Side-chain swaps in a minibinder against a Streptomyces aminoglycoside adenylyltransferase domain-containing protein

The target, an aminoglycoside adenylyltransferase domain-containing protein from Streptomyces, had the sequence: MIAASDTAKLLGAIRESVREHSDGEGHLADNRVLNGCRSVAFCCTQQWVAKRRAGRDVAAVSVEFRPLIEAAMQSFERPRSAAEPLPADAVREFLGWVGDRVEKAIGAAGA

The starting design, a 71-residue minibinder, had the sequence: MTLEEIYEEVKKIAAAKYGKTVAAFDGDNPNFSWLDVLRLEKAADEWFFENPQYKPQQDEFDAFLIELKAR

Folding the sequences together gives this model.
């Protein structure tokens, strides 16, 4: 559980983290999608929860990104040799959306 | 492996990945920040990718890092 006094510090850290990996490329795309879900869940609930729970929660409310998030959860749960690739353009689009939500949350806290 | 053993390995990866010392990622370090927690989680993603036999512990490890910072 994240204390209320740490919320702004974690939002700042989340923004930097999302900016580092927003291009959607690389061998850890499933982790990046799920960490994006953690970021969205944090913006909504001020709780930093594990990847599987965050993936389920965001997929439940986001019709647009549900197929990508479900694919990321399946990839995350499978051995490396059985993991399916995630489409880089879809990952980049999702992470861009995550970044926008994080920026809005930061702006609301600072305004 | 224990969570503490995984943490020692993950610190090495984070130090290399972010150009810092291993000590920078110690929970006892007065400069240890939430950004360092997120960086450790990114390094852990790499470690568990290379060590898939331990993937069932990854959510538990992420929780361990959160508790490390929150204490």
């Amino acid at each position: 559980m994240i204390a209320a006094s740490d919320t702004a510090k974690l939002l700042g850290a989340i923004r930097e983290s999302v900016r580092e990996h927003s291009d959607g490329e690389g061998h850890l795309a499933d982790n990046r999608v799920l960490n994006g879900c953690r970021s969205v869940a944090f913006c909504c609930t001020q709780q930093w929860v594990a990847k599987r729970r965050a993936g389920r929660d965001v997929a439940a409310v986001s019709v647009e990104f549900r197929p990508l998030i479900e694919a990321a959860m399946q990839s995350f749960e499978r051995p490396r040799s059985a993991a399916e690739p995630l489409p880089a353009d879809a990952v980049r689009e999702f992470l861009g959306w995550v970044g926008d939500r994080v920026e809005k949350a930061i702006g609301a806290a600072g305004a | 492996m224990t969570l503490e053993e995984i943490y020692e390995e993950v610190k090495k990866i984070a130090a290399a990945k972010y150009g810092k010392t291993v000590a920078a990622f110690d929970g006892d370090n007065p400069n240890f920040s939430w950004l360092d927690v997120l960086r450790l989680e990114k390094a852990a993603d790499e470690w568990f990718f290379e060590n898939p036999q331990y993937k069932p512990q990854q959510d538990e490890f992420d929780a361990f890092l959160i508790e490390l910072k929150a204490r």

The site combined a hydrophobic patch (target Ile2, Leu10, Ala13, Ile14 and Trp48), a polar stretch (Ser17, Glu20, His21, Asn31 and Asn35), a loop bearing His27 and Leu28, and several basic residues (Arg32, Arg38, Lys51, Arg52 and Arg80). The starting binder engaged it mainly through helix 2, with support from helix 3. All structures and outcomes are model predictions, untested by experiment. Each variant was built on, and compared with, the best design so far, called the reference.

By the model's reckoning, the variant carrying K42Y and F49Q, both in helix 2, was a far stronger binder than the starting design. Lys42 had hydrogen-bonded to target Ser17 and His21; Tyr42 gave up those bonds and lay against His21 and Asn35. Phe49 had rested on target His27 and Leu28, whereas Gln49 touched Leu28 and Arg80. Elsewhere, binder Tyr18 gained packing and a hydrogen bond with target His21, while a few other contacts lapsed. Placing two tyrosines around that histidine may have helped, but neither swap could be credited alone. Both were carried into the new reference.

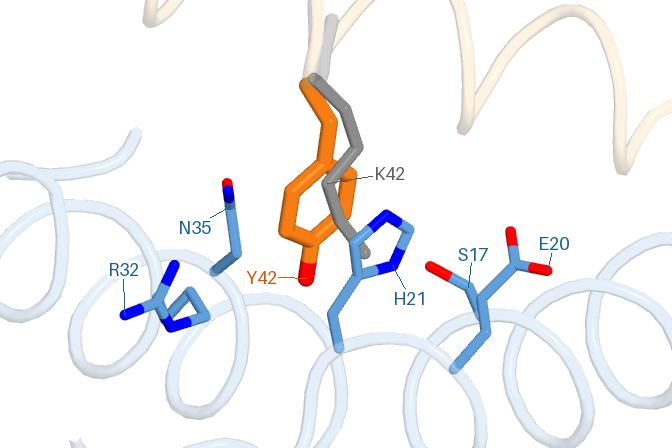
The K42Y swap, with the old side chain in gray, the new one in orange, and target residues including Ser17, His21 and Asn35 in blue. Dashes in these pictures mark polar contacts in a single prediction; the text counts only contacts that most of the models share.

Y42F and D45E were assessed together, and the predicted verdict was a loss. Phe42, lacking the hydroxyl, still met target His21 and Asn35 and added Arg32. Binder Asp45, one turn along helix 2, had touched target Asn31, hydrogen-bonded to Asn35 and formed a salt bridge with Lys51. Glu45 kept Asn31 and Lys51 and reached Leu28, but lost the hydrogen bond. That bond was one possible cost, although the paired swaps left the cause open.

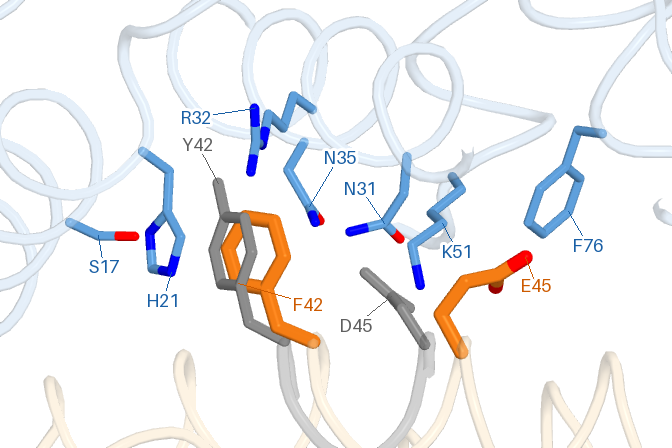
The D45E and Y42F swaps beside target His21, Asn31, Arg32, Asn35 and Lys51.

When L38V and Q49L were introduced into the reference, predicted binding weakened. Binder Leu38 had reached from helix 2 to target Leu10, Ala13, Ile14, Ser17 and Trp48, whereas the shorter valine only grazed Leu10, Ala13 and Ser17. Leu49 retained target Leu28 and Arg80 and added His27, and binder Lys17 came near the similarly charged target Arg32. An underfilled hydrophobic patch seemed the likeliest explanation, though L38V was not isolated.

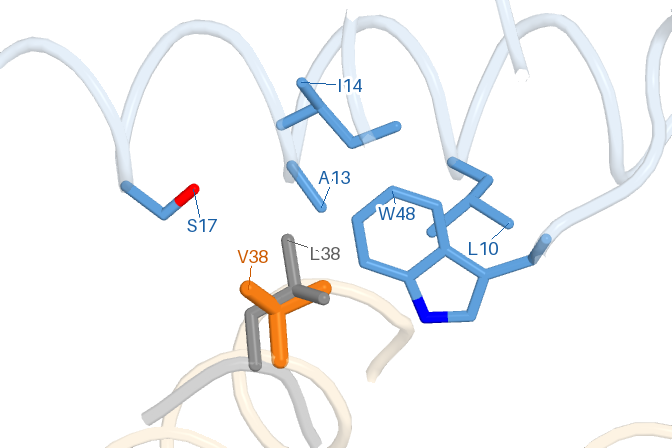
The L38V swap among target Leu10, Ala13, Ile14, Ser17 and Trp48.

The model judged the R39D variant a weaker binder than the reference. Arg39, in helix 2, had formed a salt bridge with target Glu20, and aspartate put a negative charge beside that same carboxylate. Turning an attraction into a repulsion probably accounted for the loss, which new packing between binder Tyr18 and target Glu20 did not offset.

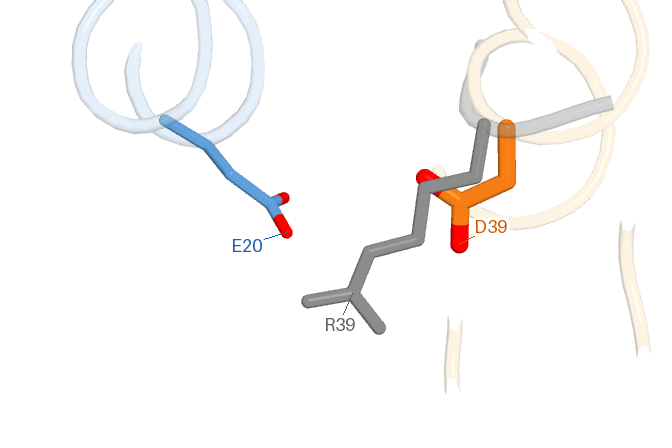
The R39D swap next to target Glu20.

D45E was then evaluated alone, and the computed verdict was a loss. This time Glu45 preserved the aspartate's interactions with target Asn31, Asn35 and Lys51, and added contact with Leu28 and a salt bridge to Arg32. The contacts therefore did not explain the result, though a longer, more flexible side chain may cost more to hold in place. This swap could also have accounted for the earlier loss alongside Y42F, leaving the value of the Tyr42 hydroxyl unresolved.

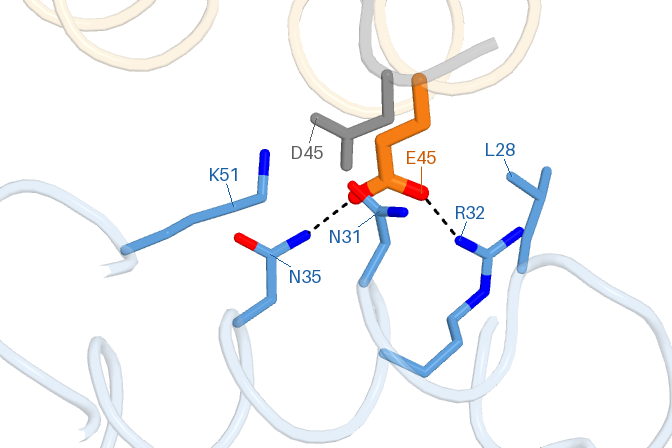
The D45E swap with target Leu28, Asn31, Arg32, Asn35 and Lys51.

With W34H placed in the reference, modelled binding was weakened. Trp34, in helix 2, had covered target Asp6, Lys9 and Leu10. Histidine reached only Lys9 and Leu10, and binder Leu38 also lost touch with target Leu10. The smaller, more polar ring presumably buried this end of the hydrophobic patch less well than the indole.

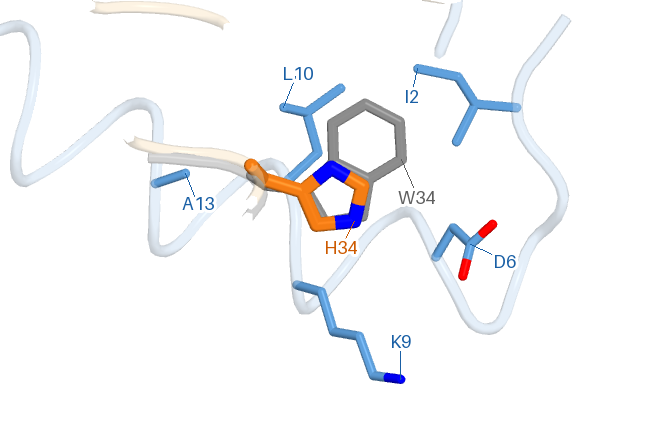
The W34H swap near target Ile2, Asp6, Lys9 and Leu10.

By the model's estimate, the variant combining L38M and D45E was a far weaker binder than the reference. Met38 held most of the leucine's contacts but lost target Ile14. Glu45 formed its salt bridge with target Arg32 and merely touched Lys51. In addition, binder Lys55 left target Phe76, and binder Lys17 approached the positive charge of target Arg32. The loss exceeded that of D45E alone, suggesting that flexible methionine fitted the patch less well than branched leucine, at least in this combination.

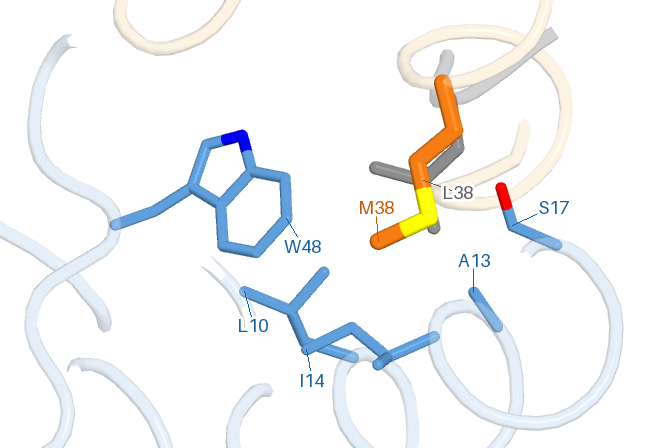
The L38M swap facing target Leu10, Ala13, Ile14, Ser17 and Trp48.

For L35D, the predicted verdict was a loss. Binder Leu35, in helix 2, had lain across target Glu16 and Ser17, while Asp35 touched only Ala13. The salt bridge from binder Arg39 to target Glu20 also disappeared, as did the packing of binder Tyr18 on target His21 and of binder Glu46 on target Leu28. A carboxylate was probably ill suited to this acidic stretch of the target and may have unsettled its neighbors.

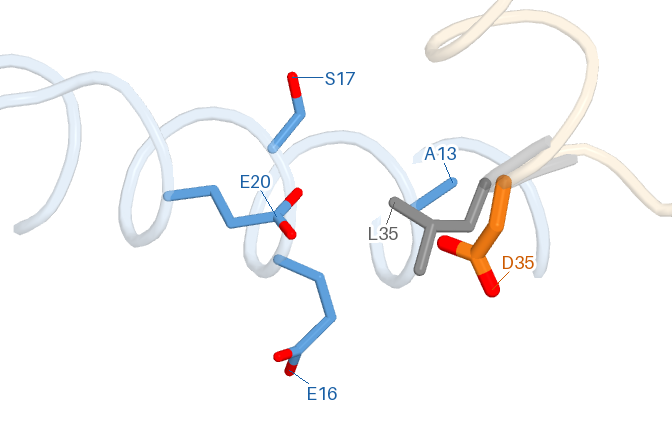
The L35D swap alongside target Ala13, Glu16, Ser17 and Glu20.

When L38F was introduced, binding to the target was predicted to weaken. Phe38 kept target Ala13, Ile14, Ser17 and Trp48 but lost Leu10, and binder Trp34 came away from target Asp6 and Lys9. The ring may have been too bulky to fit without disturbing the tryptophan. Together with the valine and methionine variants, this suggested that shape mattered at position 38 as well as hydrophobicity.

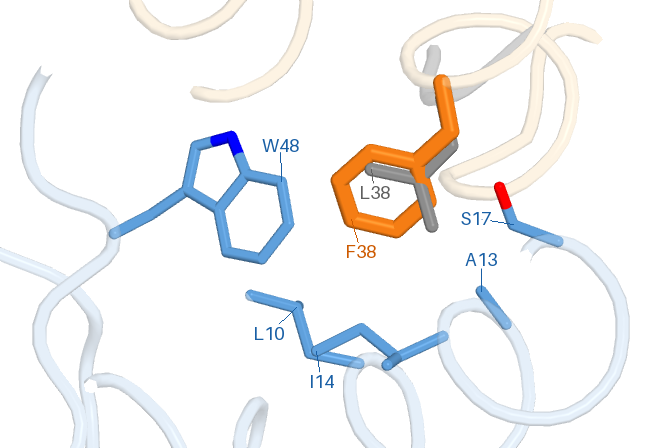
The L38F swap against target Leu10, Ala13, Ile14, Ser17 and Trp48.

The Y18W variant was, in the model, a weaker binder than the reference. Tyr18 had reached from helix 1 both to touch target His21 and to hydrogen-bond with it. Tryptophan stayed against His21 but bonded to target Glu20 instead. Since packing gained elsewhere did not compensate, the bond from the tyrosine hydroxyl to the histidine may have been the more useful one.

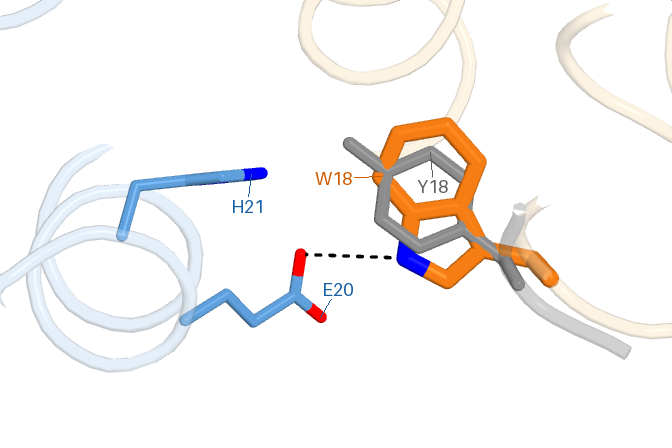
The Y18W swap with target Glu20 and His21.

D45Q was assessed next, and the computed result was a loss. Gln45 touched target Leu28 and Asn31 but made neither the salt bridge to Lys51 nor the hydrogen bond to Asn35, and binder Lys55 lost contact with target Phe76. As glutamate had also fared worse despite keeping the charge, position 45 appeared to favor the short reach of aspartate, probably along with its charge.

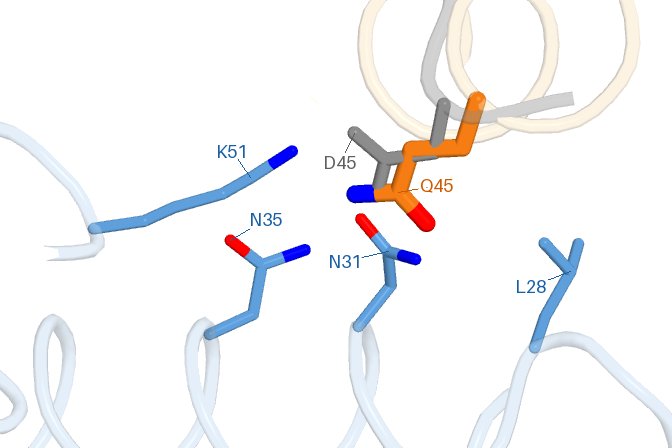
The D45Q swap among target Leu28, Asn31, Asn35 and Lys51.

Introducing Q49M left predicted binding essentially unchanged. Methionine lay against target Leu28 and Arg80 just as glutamine had, which suggested that these neutral side chains of similar length offered much the same packing, with little contribution from the amide. The reference kept Gln49.

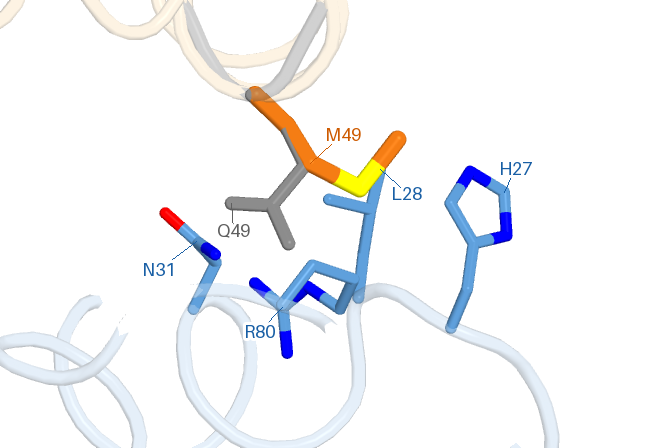
The Q49M swap near target His27, Leu28, Asn31 and Arg80.

By the model's reckoning, the I66F variant was a stronger binder than the reference. Both side chains, projecting from helix 3, contacted target Ile2 and Trp48, so no new partner explained the gain. The broader aromatic ring may have covered the same hydrophobic surface more fully. I66F was carried forward into the reference.

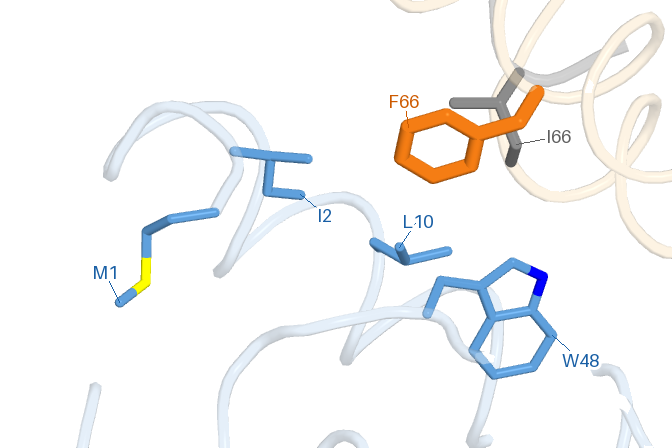
The I66F swap beside target Met1, Ile2, Leu10 and Trp48.

For F66Y, the predicted verdict was neutral. Tyr66 remained on target Trp48 but lost Ile2, and binder Trp34 lost target Asp6. An aromatic ring against Trp48 thus seemed to be the useful feature, with no net benefit from a hydroxyl. Phe66 was retained.

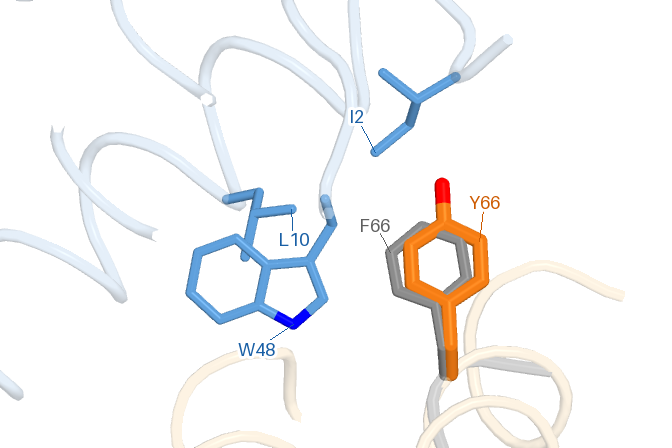
The F66Y swap with target Ile2, Leu10 and Trp48.

When Q49D was introduced into the reference, computed binding improved. Gln49 had simply rested against target Leu28 and Arg80. Aspartate kept the Leu28 contact, formed a salt bridge with Arg80 and hydrogen-bonded to target His27. Its charge probably supplied what glutamine and methionine could not, and Q49D joined the reference.

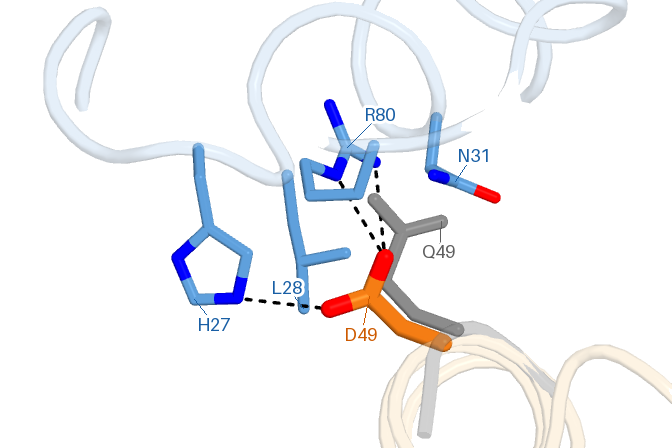
The Q49D swap facing target His27, Leu28, Asn31 and Arg80.

The model rated the D59Y variant a far weaker binder than the reference. Asp59, in helix 3, had formed a salt bridge with target Arg52. Tyrosine instead lay against target Arg52, Phe76 and Glu77, and the binder shifted on the target. Some new packing appeared, but binder Tyr18 parted from target His21 and binder Trp34 from target Asp6. Removing the charge pair while adding bulk apparently disturbed even distant parts of the interface.

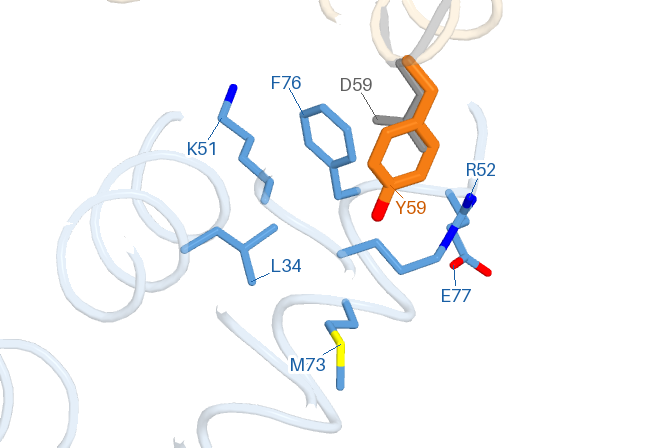
The D59Y swap, with the old binder laid onto the new pose, near target Lys51, Arg52, Phe76 and Glu77.

E46D was evaluated, and the modelled verdict was a loss. Glu46, in helix 2, had leaned on target Leu28, which aspartate could scarcely reach. With the charge unchanged, the result pointed to glutamate's extra methylene group as a source of useful packing.

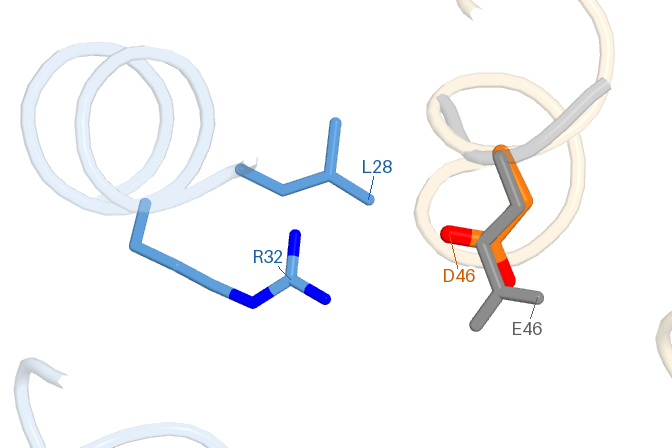
The E46D swap next to target Leu28 and Arg32.

When Y42E was made in the reference, predicted binding was weakened. Tyr42 had lain against target His21 and Asn35, whereas glutamate kept the His21 contact and hydrogen-bonded to Asn35. The new bond apparently did not make up for the broad surface of the aromatic ring, and Tyr42 stayed.

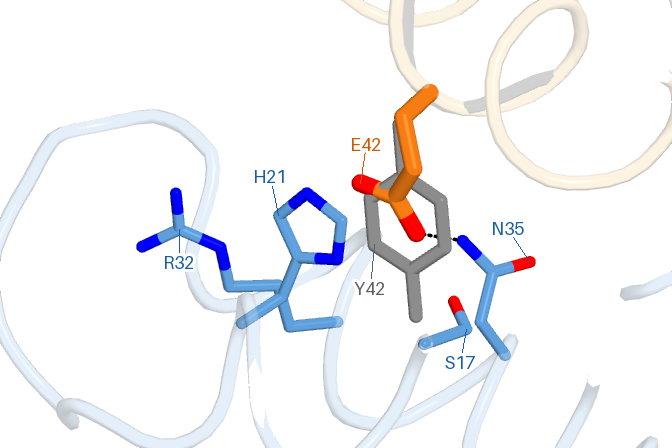
The Y42E swap among target Ser17, His21, Arg32 and Asn35.

The best design overall carried K42Y, I66F and F49D, the last reached by way of glutamine. It was predicted to bind far better than the starting design, with a confidently modelled interface.

Its sequence was: MTLEEIYEEVKKIAAAKYGKTVAAFDGDNPNFSWLDVLRLEYAADEWFDENPQYKPQQDEFDAFLFELKAR

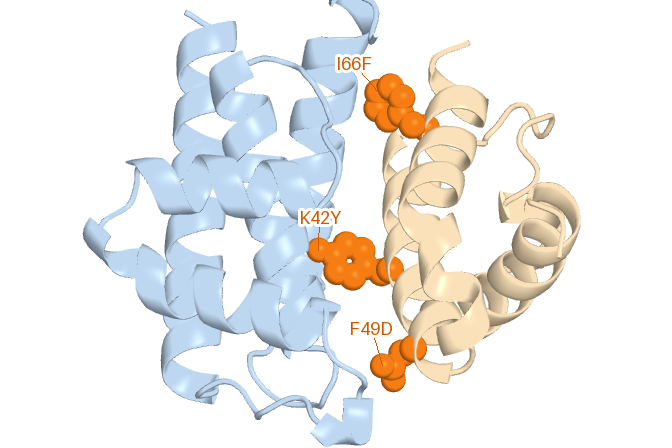
The whole final complex, with the target in pale blue, the binder in pale orange, and the side chains that differ from the start as orange spheres.

Taken together, the predictions favored a binder that covered the target's hydrophobic patch with closely fitted side chains: tryptophan at binder position 34, leucine at 38, and phenylalanine or tyrosine at 66 against target Trp48. Around target His21, they favored tyrosine at binder position 18 and an aromatic ring at 42, where tyrosine was the best supported. Binder Leu35 and Glu46 supplied further packing, on target Glu16 and Ser17 and on target Leu28, respectively.

The predictions also favored matched charges. Aspartates at binder positions 45, 49 and 59 paired with target Lys51, Arg80 and Arg52, respectively, and binder Arg39 paired with target Glu20. Binder Glu41 and Asp62 both formed salt bridges with target Arg38 but were never varied. The changes to avoid, by the same predictions, were acidic residues at binder positions 35, 39 and 42, a smaller ring at 34 or a larger one at 18, reshaping Leu38, lengthening Asp45, shortening Glu46, and replacing Asp59 with a bulky neutral side chain.